Client: A tryptophan in a strand of my target, a DUF922 domain-containing protein from an unclassified Rhodanobacter, stands out at the binding site. The target sequence is: MGLRIRQVLAAVVIGTTSCVASANDVLLVHYDIVGKSANDLRQELNTKGPTDKDGKRFDGITQWHVAWTFHYAPTTEGCKLTEIRTSVEGTTTLPRWVDGSNASNSLIRKWQDYMAALSLHEDGHYAHGVGAAKEIEALGQSFHVSDNCSTIAKAFNDQASSILERYKAMDATYDNDTNHGQTQGARFP

My starting design is a 64-residue minibinder: MSENKRLLEEKREEAEELAEHARVQGLDELAERYERIAEELAEAEEKADEDDKIIYFLGFHAAQ

Folding the sequences together gives this model.
Amino acid sequence: MGLRIRQVLAAVVIGTTSCVASANDVLLVHYDIVGKSANDLRQELNTKGPTDKDGKRFDGITQWHVAWTFHYAPTTEGCKLTEIRTSVEGTTTLPRWVDGSNASNSLIRKWQDYMAALSLHEDGHYAHGVGAAKEIEALGQSFHVSDNCSTIAKAFNDQASSILERYKAMDATYDNDTNHGQTQGARFP
Amino acid sequence: MSENKRLLEEKREEAEELAEHARVQGLDELAERYERIAEELAEAEEKADEDDKIIYFLGFHAAQ
Repeated sequence: MGLRIRQVLAAVVIGTTSCVASANDVLLVHYDIVGKSANDLRQELNTKGPTDKDGKRFDGITQWHVAWTFHYAPTTEGCKLTEIRTSVEGTTTLPRWVDGSNASNSLIRKWQDYMAALSLHEDGHYAHGVGAAKEIEALGQSFHVSDNCSTIAKAFNDQASSILERYKAMDATYDNDTNHGQTQGARFP
Repeated sequence: MSENKRLLEEKREEAEELAEHARVQGLDELAERYERIAEELAEAEEKADEDDKIIYFLGFHAAQ
């Protein structure tokens, strides 16, 4: 038994390192840019990058949405949720340098470092959507009202919407605190 | 129109606007995603007043 305990401990330690590599449920969408210099690429980013609803242009944008459904039933004390399901989907729009194979090695490396940092920054946005979905699901696990079932849907949706708005505000703060990822290395050139 | 149905209609219209915004930028895969979501919301609108205790809702966000 002692030898098998030591083998089990070693196997558990090795196994834990691979469990954090979860799939990202983010659709990756690209816009094509061309260029042979950093100035070329910056001009392409500034003219072809995606826009927000106000028309302001960015090198990358992440969009996410959270959806939820629930059931409810009467109780002796009022009404309670009996089920809650949430989902989150994301889309990240990033540049793709399509003619870079003949560029200098130093420009290629700088671009690769930039794209790694930009991708990391955009993953941070999606993480807020995941957090919102998780918190809304947690809210629903024990949600009840002392009124009757005519009020529970509005009561739940109001609180779920407040959670969602808080995560949207955290996303805005994340952009402000990182200067759109620049403090994380997402700076080009 | 019920409050839930009205809210689902608002979200469907938002998805349609997001789809159009993506289309004009040439982001066809993103537009198709929002078009699918708009279709799902349209189905939820049709069912909003049925004797069904399932409530469908969602929120959209974009950040840079």

How do they meet?

Consultant: The binder's C-terminal strand pairs with the target strand carrying that tryptophan, Trp64, while the binder's helices cover neighbouring target residues. All structures and effects here are computed, and none has been confirmed by experiment. Each mutant is compared with the baseline, the best design so far, and replacements are always in the binder.

Client: What about tyrosine in place of Gln25, with tryptophan in place of Phe60?

Consultant: Gln25, in the first helix, hydrogen-bonds to the backbone of target Thr51. Phe60, in the strand, rests against target His65, and its backbone bonds to target Lys168. The mutant is a far poorer predicted binder. It has no reliable docked position, so either larger ring could be responsible.

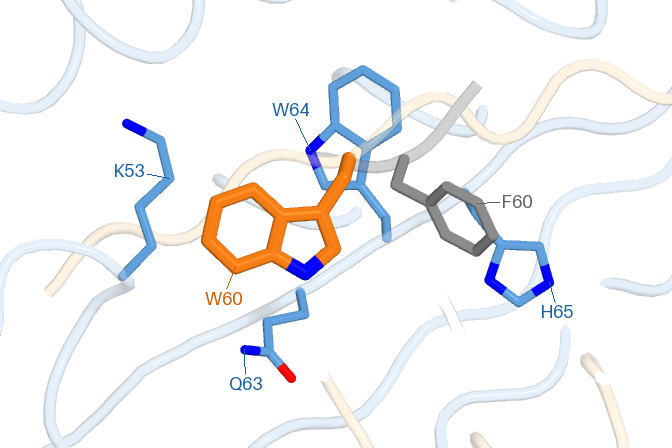
Tryptophan in place of Phe60 near target Gln63, Trp64 and His65, with the old side chain gray, the new one orange and target residues blue. Dashes in these pictures mark polar contacts in a single prediction; a bond that most other predictions lack is treated as absent in the text.

Client: And asparagine in place of both Glu29 and Arg33, in the second helix?

Consultant: Glu29 only grazes target Leu27, Leu28 and Val29. Arg33 lies against target Leu27 and hydrogen-bonds to target Thr91 and the Gly90 backbone. This mutant underperforms badly in silico. Asn29 meets the target's N-terminus, Asn33 loses Gly90, and strand bonds to target Trp68 and Phe70 disappear. Binder Arg36 also ends up near the like-charged target Arg4. Arginine's reach may matter, but the replacements cannot be separated.

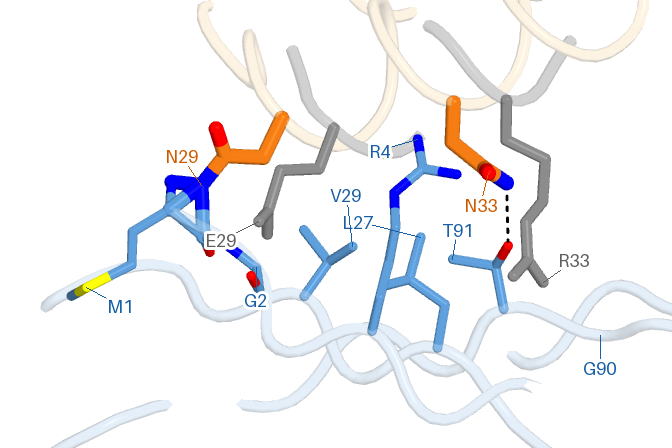
Asparagine in place of Glu29 and Arg33, with target Met1, Leu27, Gly90 and Thr91.

Client: How about alanine in place of Leu27 and leucine in place of Ile55?

Consultant: Binder Leu27, in the loop between the helices, touches target Thr93. Ile55 contacts target Phe70 and pairs with its backbone. The mutant is expected to be a weaker binder. Ala27 makes no lasting contact, and Leu55 touches Phe70 without the backbone bond. Lost loop packing could explain this, as could losing isoleucine's strand-favoring beta branch.

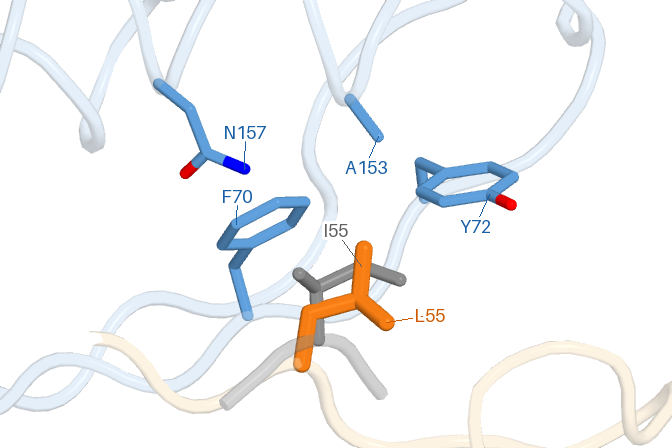
Leucine in place of Ile55, with target Phe70, Tyr72 and Ala153.

Client: What happens with asparagine in place of Lys53 and tyrosine in place of Ile54?

Consultant: Both precede the binder's strand, Lys53 leaning on target Tyr72 and Ile54 on target Thr69 and His71. The mutant outperforms in silico and becomes the baseline. Asn53 hydrogen-bonds to the Tyr72 backbone, while Tyr54 lies against Thr69. The new bond may secure this end of the strand, although the credit belongs to the pair.

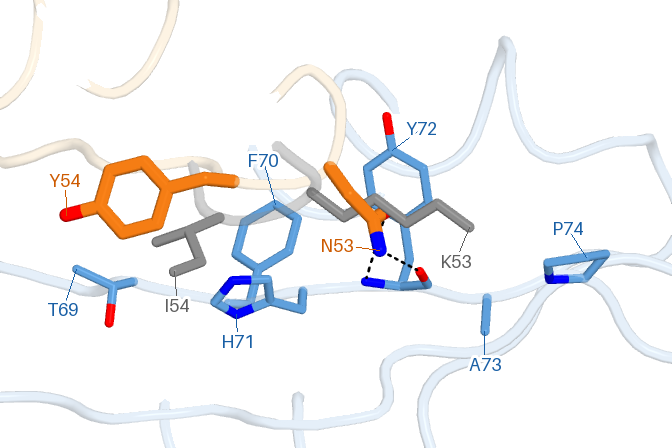
Asparagine in place of Lys53 and tyrosine in place of Ile54, with target Thr69, His71 and Tyr72.

Client: On that baseline, what of glycine in place of Leu27 and leucine in place of Tyr56?

Consultant: Binder Leu27 meets target Thr93, and Tyr56, in the strand, covers target Ala67 and Thr69. The combination is predicted to be very harmful. Gly27 has no stable contact, and Leu56 keeps only Thr69. Glycine may also loosen the loop, but this mutant alone cannot apportion the loss.

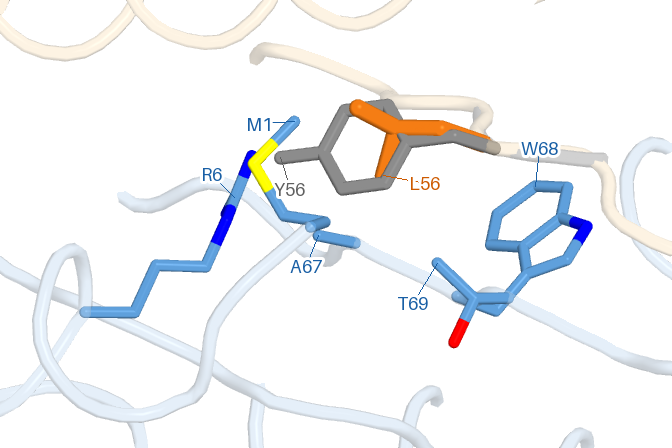
Leucine in place of Tyr56, with target Ala67, Trp68 and Thr69.

Client: And serine in place of Gln64, the binder's last residue?

Consultant: Gln64 sits against target Phe58 and Ile61, and its backbone bonds to target His121, Asp175 and His180. The replacement is predicted to be harmless, with no gain, so the baseline stays. Ser64 gives up Ile61 but retains the backbone bonds to His121 and Asp175, and its side chain bonds to His180. That preserved polar network probably suffices.

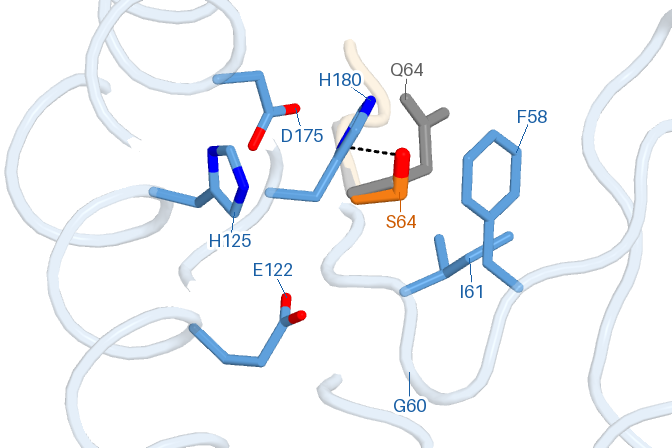
Serine in place of Gln64, with target Phe58, Ile61, Asp175 and His180.

Client: What does tyrosine in place of Phe57 do?

Consultant: Phe57 pairs with the backbone of target Trp68 and rests against that residue. The mutant performs about the same in silico and is not adopted. Tyr57 makes the same contacts, suggesting that the hydroxyl adds little to what the ring supplies.

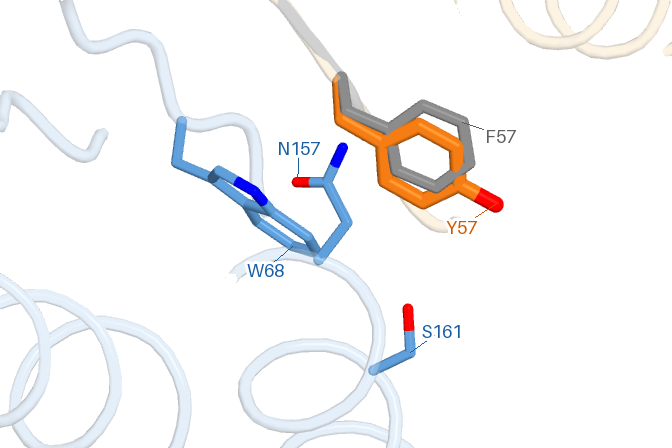
Tyrosine in place of Phe57, with target Trp68, Asn157 and Ser161.

Client: Suppose we put histidine in place of Ile37?

Consultant: Ile37 extends from the second helix onto target His65. The mutant is expected to be a much weaker binder. His37 keeps that contact and adds hydrogen bonds to target His65 and Glu89, while binder Gln64 loses its bond to target His180. The new bonds may not repay the cost of taking a polar ring out of water.

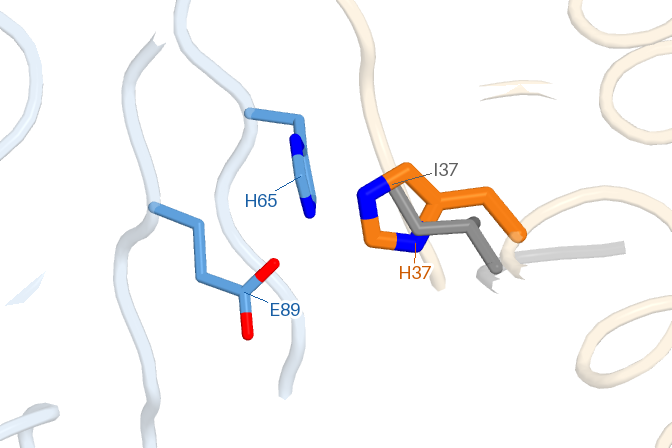
Histidine in place of Ile37, with target His65 and Glu89.

Client: How does serine in place of His61 fare?

Consultant: His61 pairs with the backbone of target Trp64, nestles among target Trp64, Lys168 and Asp171, and hydrogen-bonds to Asp171. The result is a poorer predicted binder. Ser61 preserves the hydrogen bonds but no longer packs against Asp171, so the ring's bulk seems to count too.

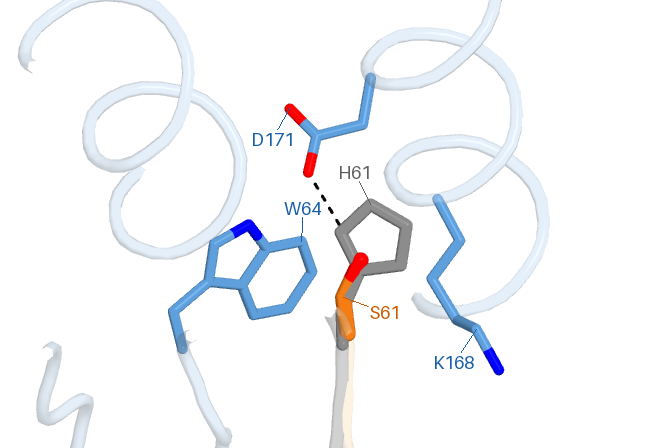
Serine in place of His61, with target Trp64, Lys168 and Asp171.

Client: What about arginine in place of Leu30?

Consultant: Leu30, in the second helix, lies over target Gln63 and Thr91. In silico, the mutant underperforms by a wide margin. Arg30 retains those contacts and hydrogen-bonds to target Gln63 and Thr93. Confining a charge where leucine fits probably costs more than the bonds return.

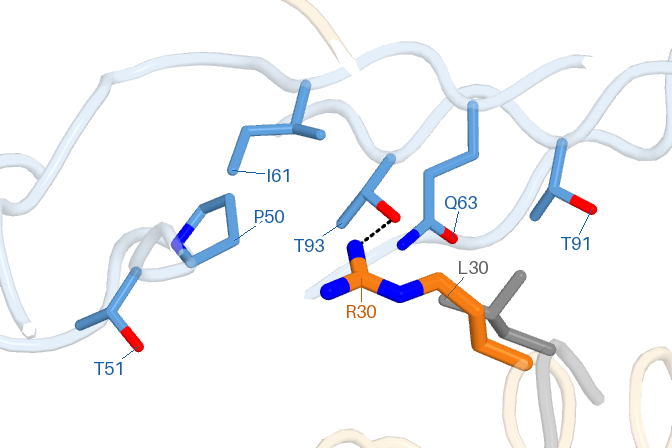
Arginine in place of Leu30, with target Gln63, Thr91 and Thr93.

Client: And leucine in place of Gln64?

Consultant: Gln64 touches target Phe58 and Ile61, with its backbone held by target His121, Asp175 and His180. This replacement is predicted to be harmful. Leu64 keeps the packing and gains a backbone bond to target His125, but touches His180 without bonding to it. Binder Phe60 also loses its bond to target Lys168. Since serine is tolerated, this spot may prefer a polar side chain.

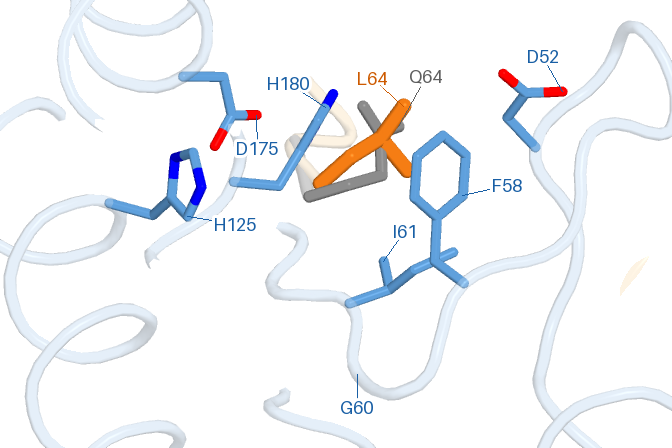
Leucine in place of Gln64, with target Phe58, Ile61, His125 and His180.

Client: What about leucine in place of Tyr56 by itself?

Consultant: Tyr56 spans target Ala67 and Thr69. The mutant is an equally good predicted binder, near enough, and the baseline stands. Leu56 touches only Thr69, and the salt bridge from binder Arg36 to target Glu89 goes, so neither lost contact looks essential. This points to glycine at position 27 as the main liability in the earlier pair.

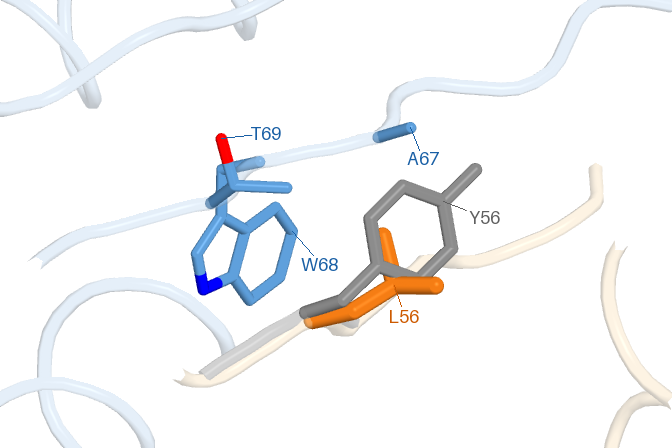
Leucine in place of Tyr56, with target Ala67, Trp68 and Thr69.

Client: How about histidine in place of Leu58, with arginine in place of Gln64?

Consultant: Leu58, midway along the strand, touches target Ala67, and Gln64 lies against target Phe58 and Ile61, bonding to His180 among others. The mutant underperforms in silico. His58 additionally reaches target His65, while Arg64 loses Ile61 and the His180 bond. The binder shifts, giving up backbone bonds to target Phe70 and Lys168. Either replacement could be unsettling the strand.

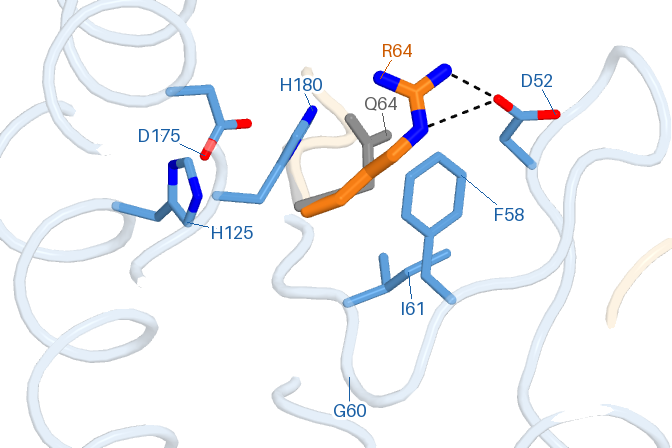
Arginine in place of Gln64, with target Phe58, Ile61, Asp175 and His180.

Client: And isoleucine in place of Leu58?

Consultant: Leu58 contacts just target Ala67. The mutant is expected to be a stronger binder, and it takes over as the baseline. Ile58 touches target His65 as well, binder Arg33 settles against target Glu89, and binder Asp51 bonds to target His71. His58 also reaches His65, so the advantage may lie in a nonpolar, beta-branched side chain that suits the strand.

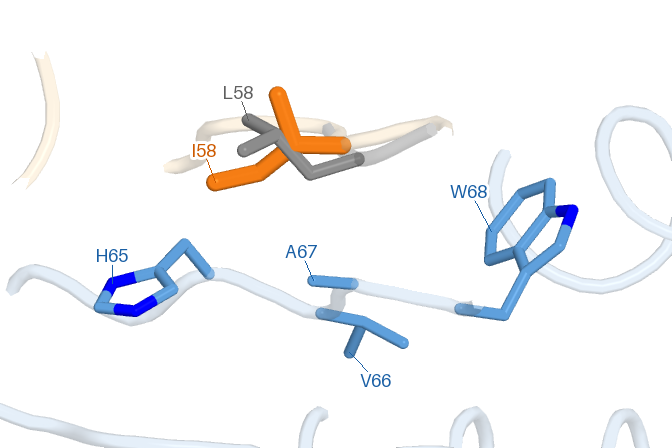
Isoleucine in place of Leu58, with target His65, Val66 and Ala67.

Client: With Ile58 present, what does serine in place of Gln64 do?

Consultant: Gln64 still meets target Phe58 and Ile61, and its backbone now bonds to target His125 besides His121, Asp175 and His180. The replacement is again predicted to be harmless but no help, so glutamine stays. Ser64 drops Ile61 and His125 yet remains bonded to the others, which is apparently enough.

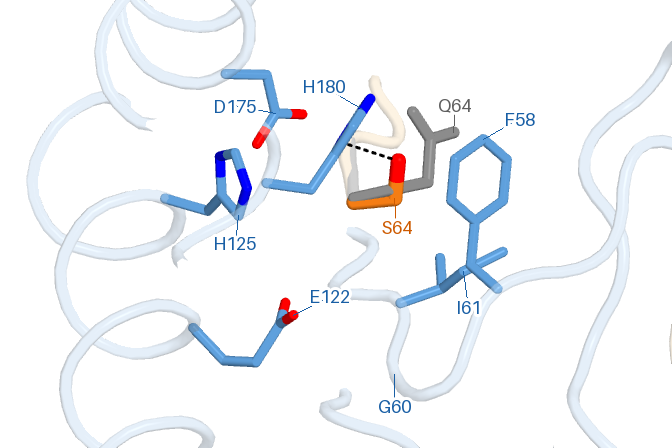
Serine in place of Gln64, with target Phe58, His125, Asp175 and His180.

Client: What of glutamate in place of both Tyr56 and Phe60?

Consultant: In this baseline Tyr56 lies on target Thr69, while Phe60 covers target His65 and its backbone bonds to target Lys168. The mutant is a much poorer predicted binder. Glu56 merely brushes target Trp68. Glu60 hydrogen-bonds to His65, but the backbone bonds to Lys168 and target Phe70 vanish. This strand face probably prefers nonpolar cover to charge, though each glutamate's share is unknown.

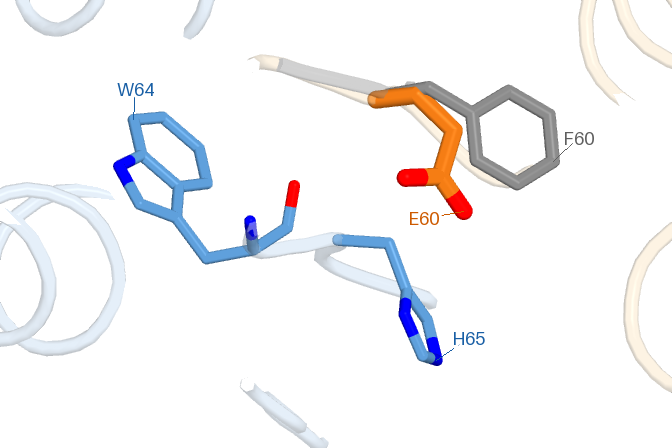
Glutamate in place of Phe60, with target Trp64 and His65.

Client: And tryptophan in place of Ala62, with threonine in place of Ala63?

Consultant: Ala62 touches target Gln63, and Ala63 meets target His125 while pairing with the backbone of target Thr62. Together the replacements are predicted to be very harmful. Trp62 adds contacts with target Asp52 and Ile61, and Thr63 bonds to His125 and touches target Asp171. However, binder Gln64 loses its bond to target His121. Extra bulk may push the strand's tip out of position.

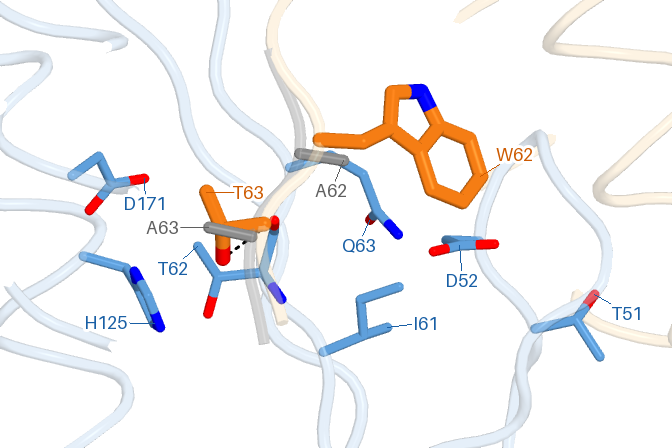
Tryptophan in place of Ala62 and threonine in place of Ala63, with target Asp52, Thr62, Gln63 and His125.

Client: Which design is best overall?

Consultant: The one carrying Asn53, Tyr54 and Ile58. It is a far better predicted binder than the starting design, with a confidently modelled interface: MSENKRLLEEKREEAEELAEHARVQGLDELAERYERIAEELAEAEEKADEDDNYIYFIGFHAAQ

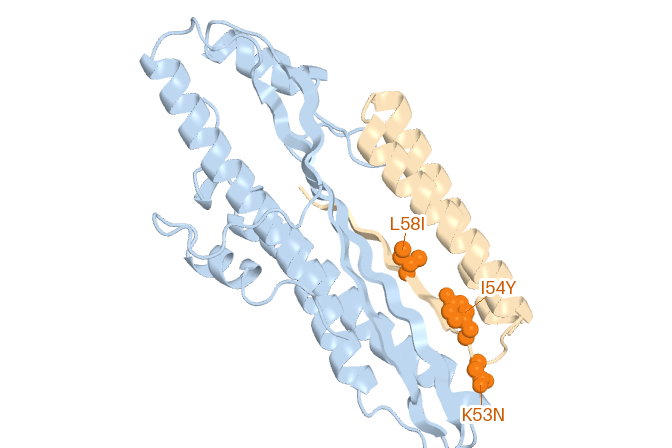
The final complex, with the target pale blue, the binder pale orange and side chains that differ from the start as orange spheres.

Client: So what does this target want from a binder?

Consultant: The predictions favor a strand paired with target Thr62 through Phe70, using binder positions 55, 57, 59, 61 and 63. Along it they favor isoleucine at 58, phenylalanine or tyrosine at 57, histidine at 61, and the Asn53 and Tyr54 pair leading in. Position 56 accepts tyrosine or leucine, and position 64 suits uncharged, polar glutamine or serine. Away from the strand, they favor nonpolar Leu30 and Ile37, and probably leucine at 27. Ile55, Phe60, Arg33, Gln25 and the alanines at 62 and 63 are prudent to keep, although the evidence comes only from paired replacements.

They argue against polar or charged groups at 30 and 37, glutamates on the strand face, added bulk at its tip, and replacements that disturb the backbone pairing. Extra hydrogen bonds alone do not make a better predicted binder.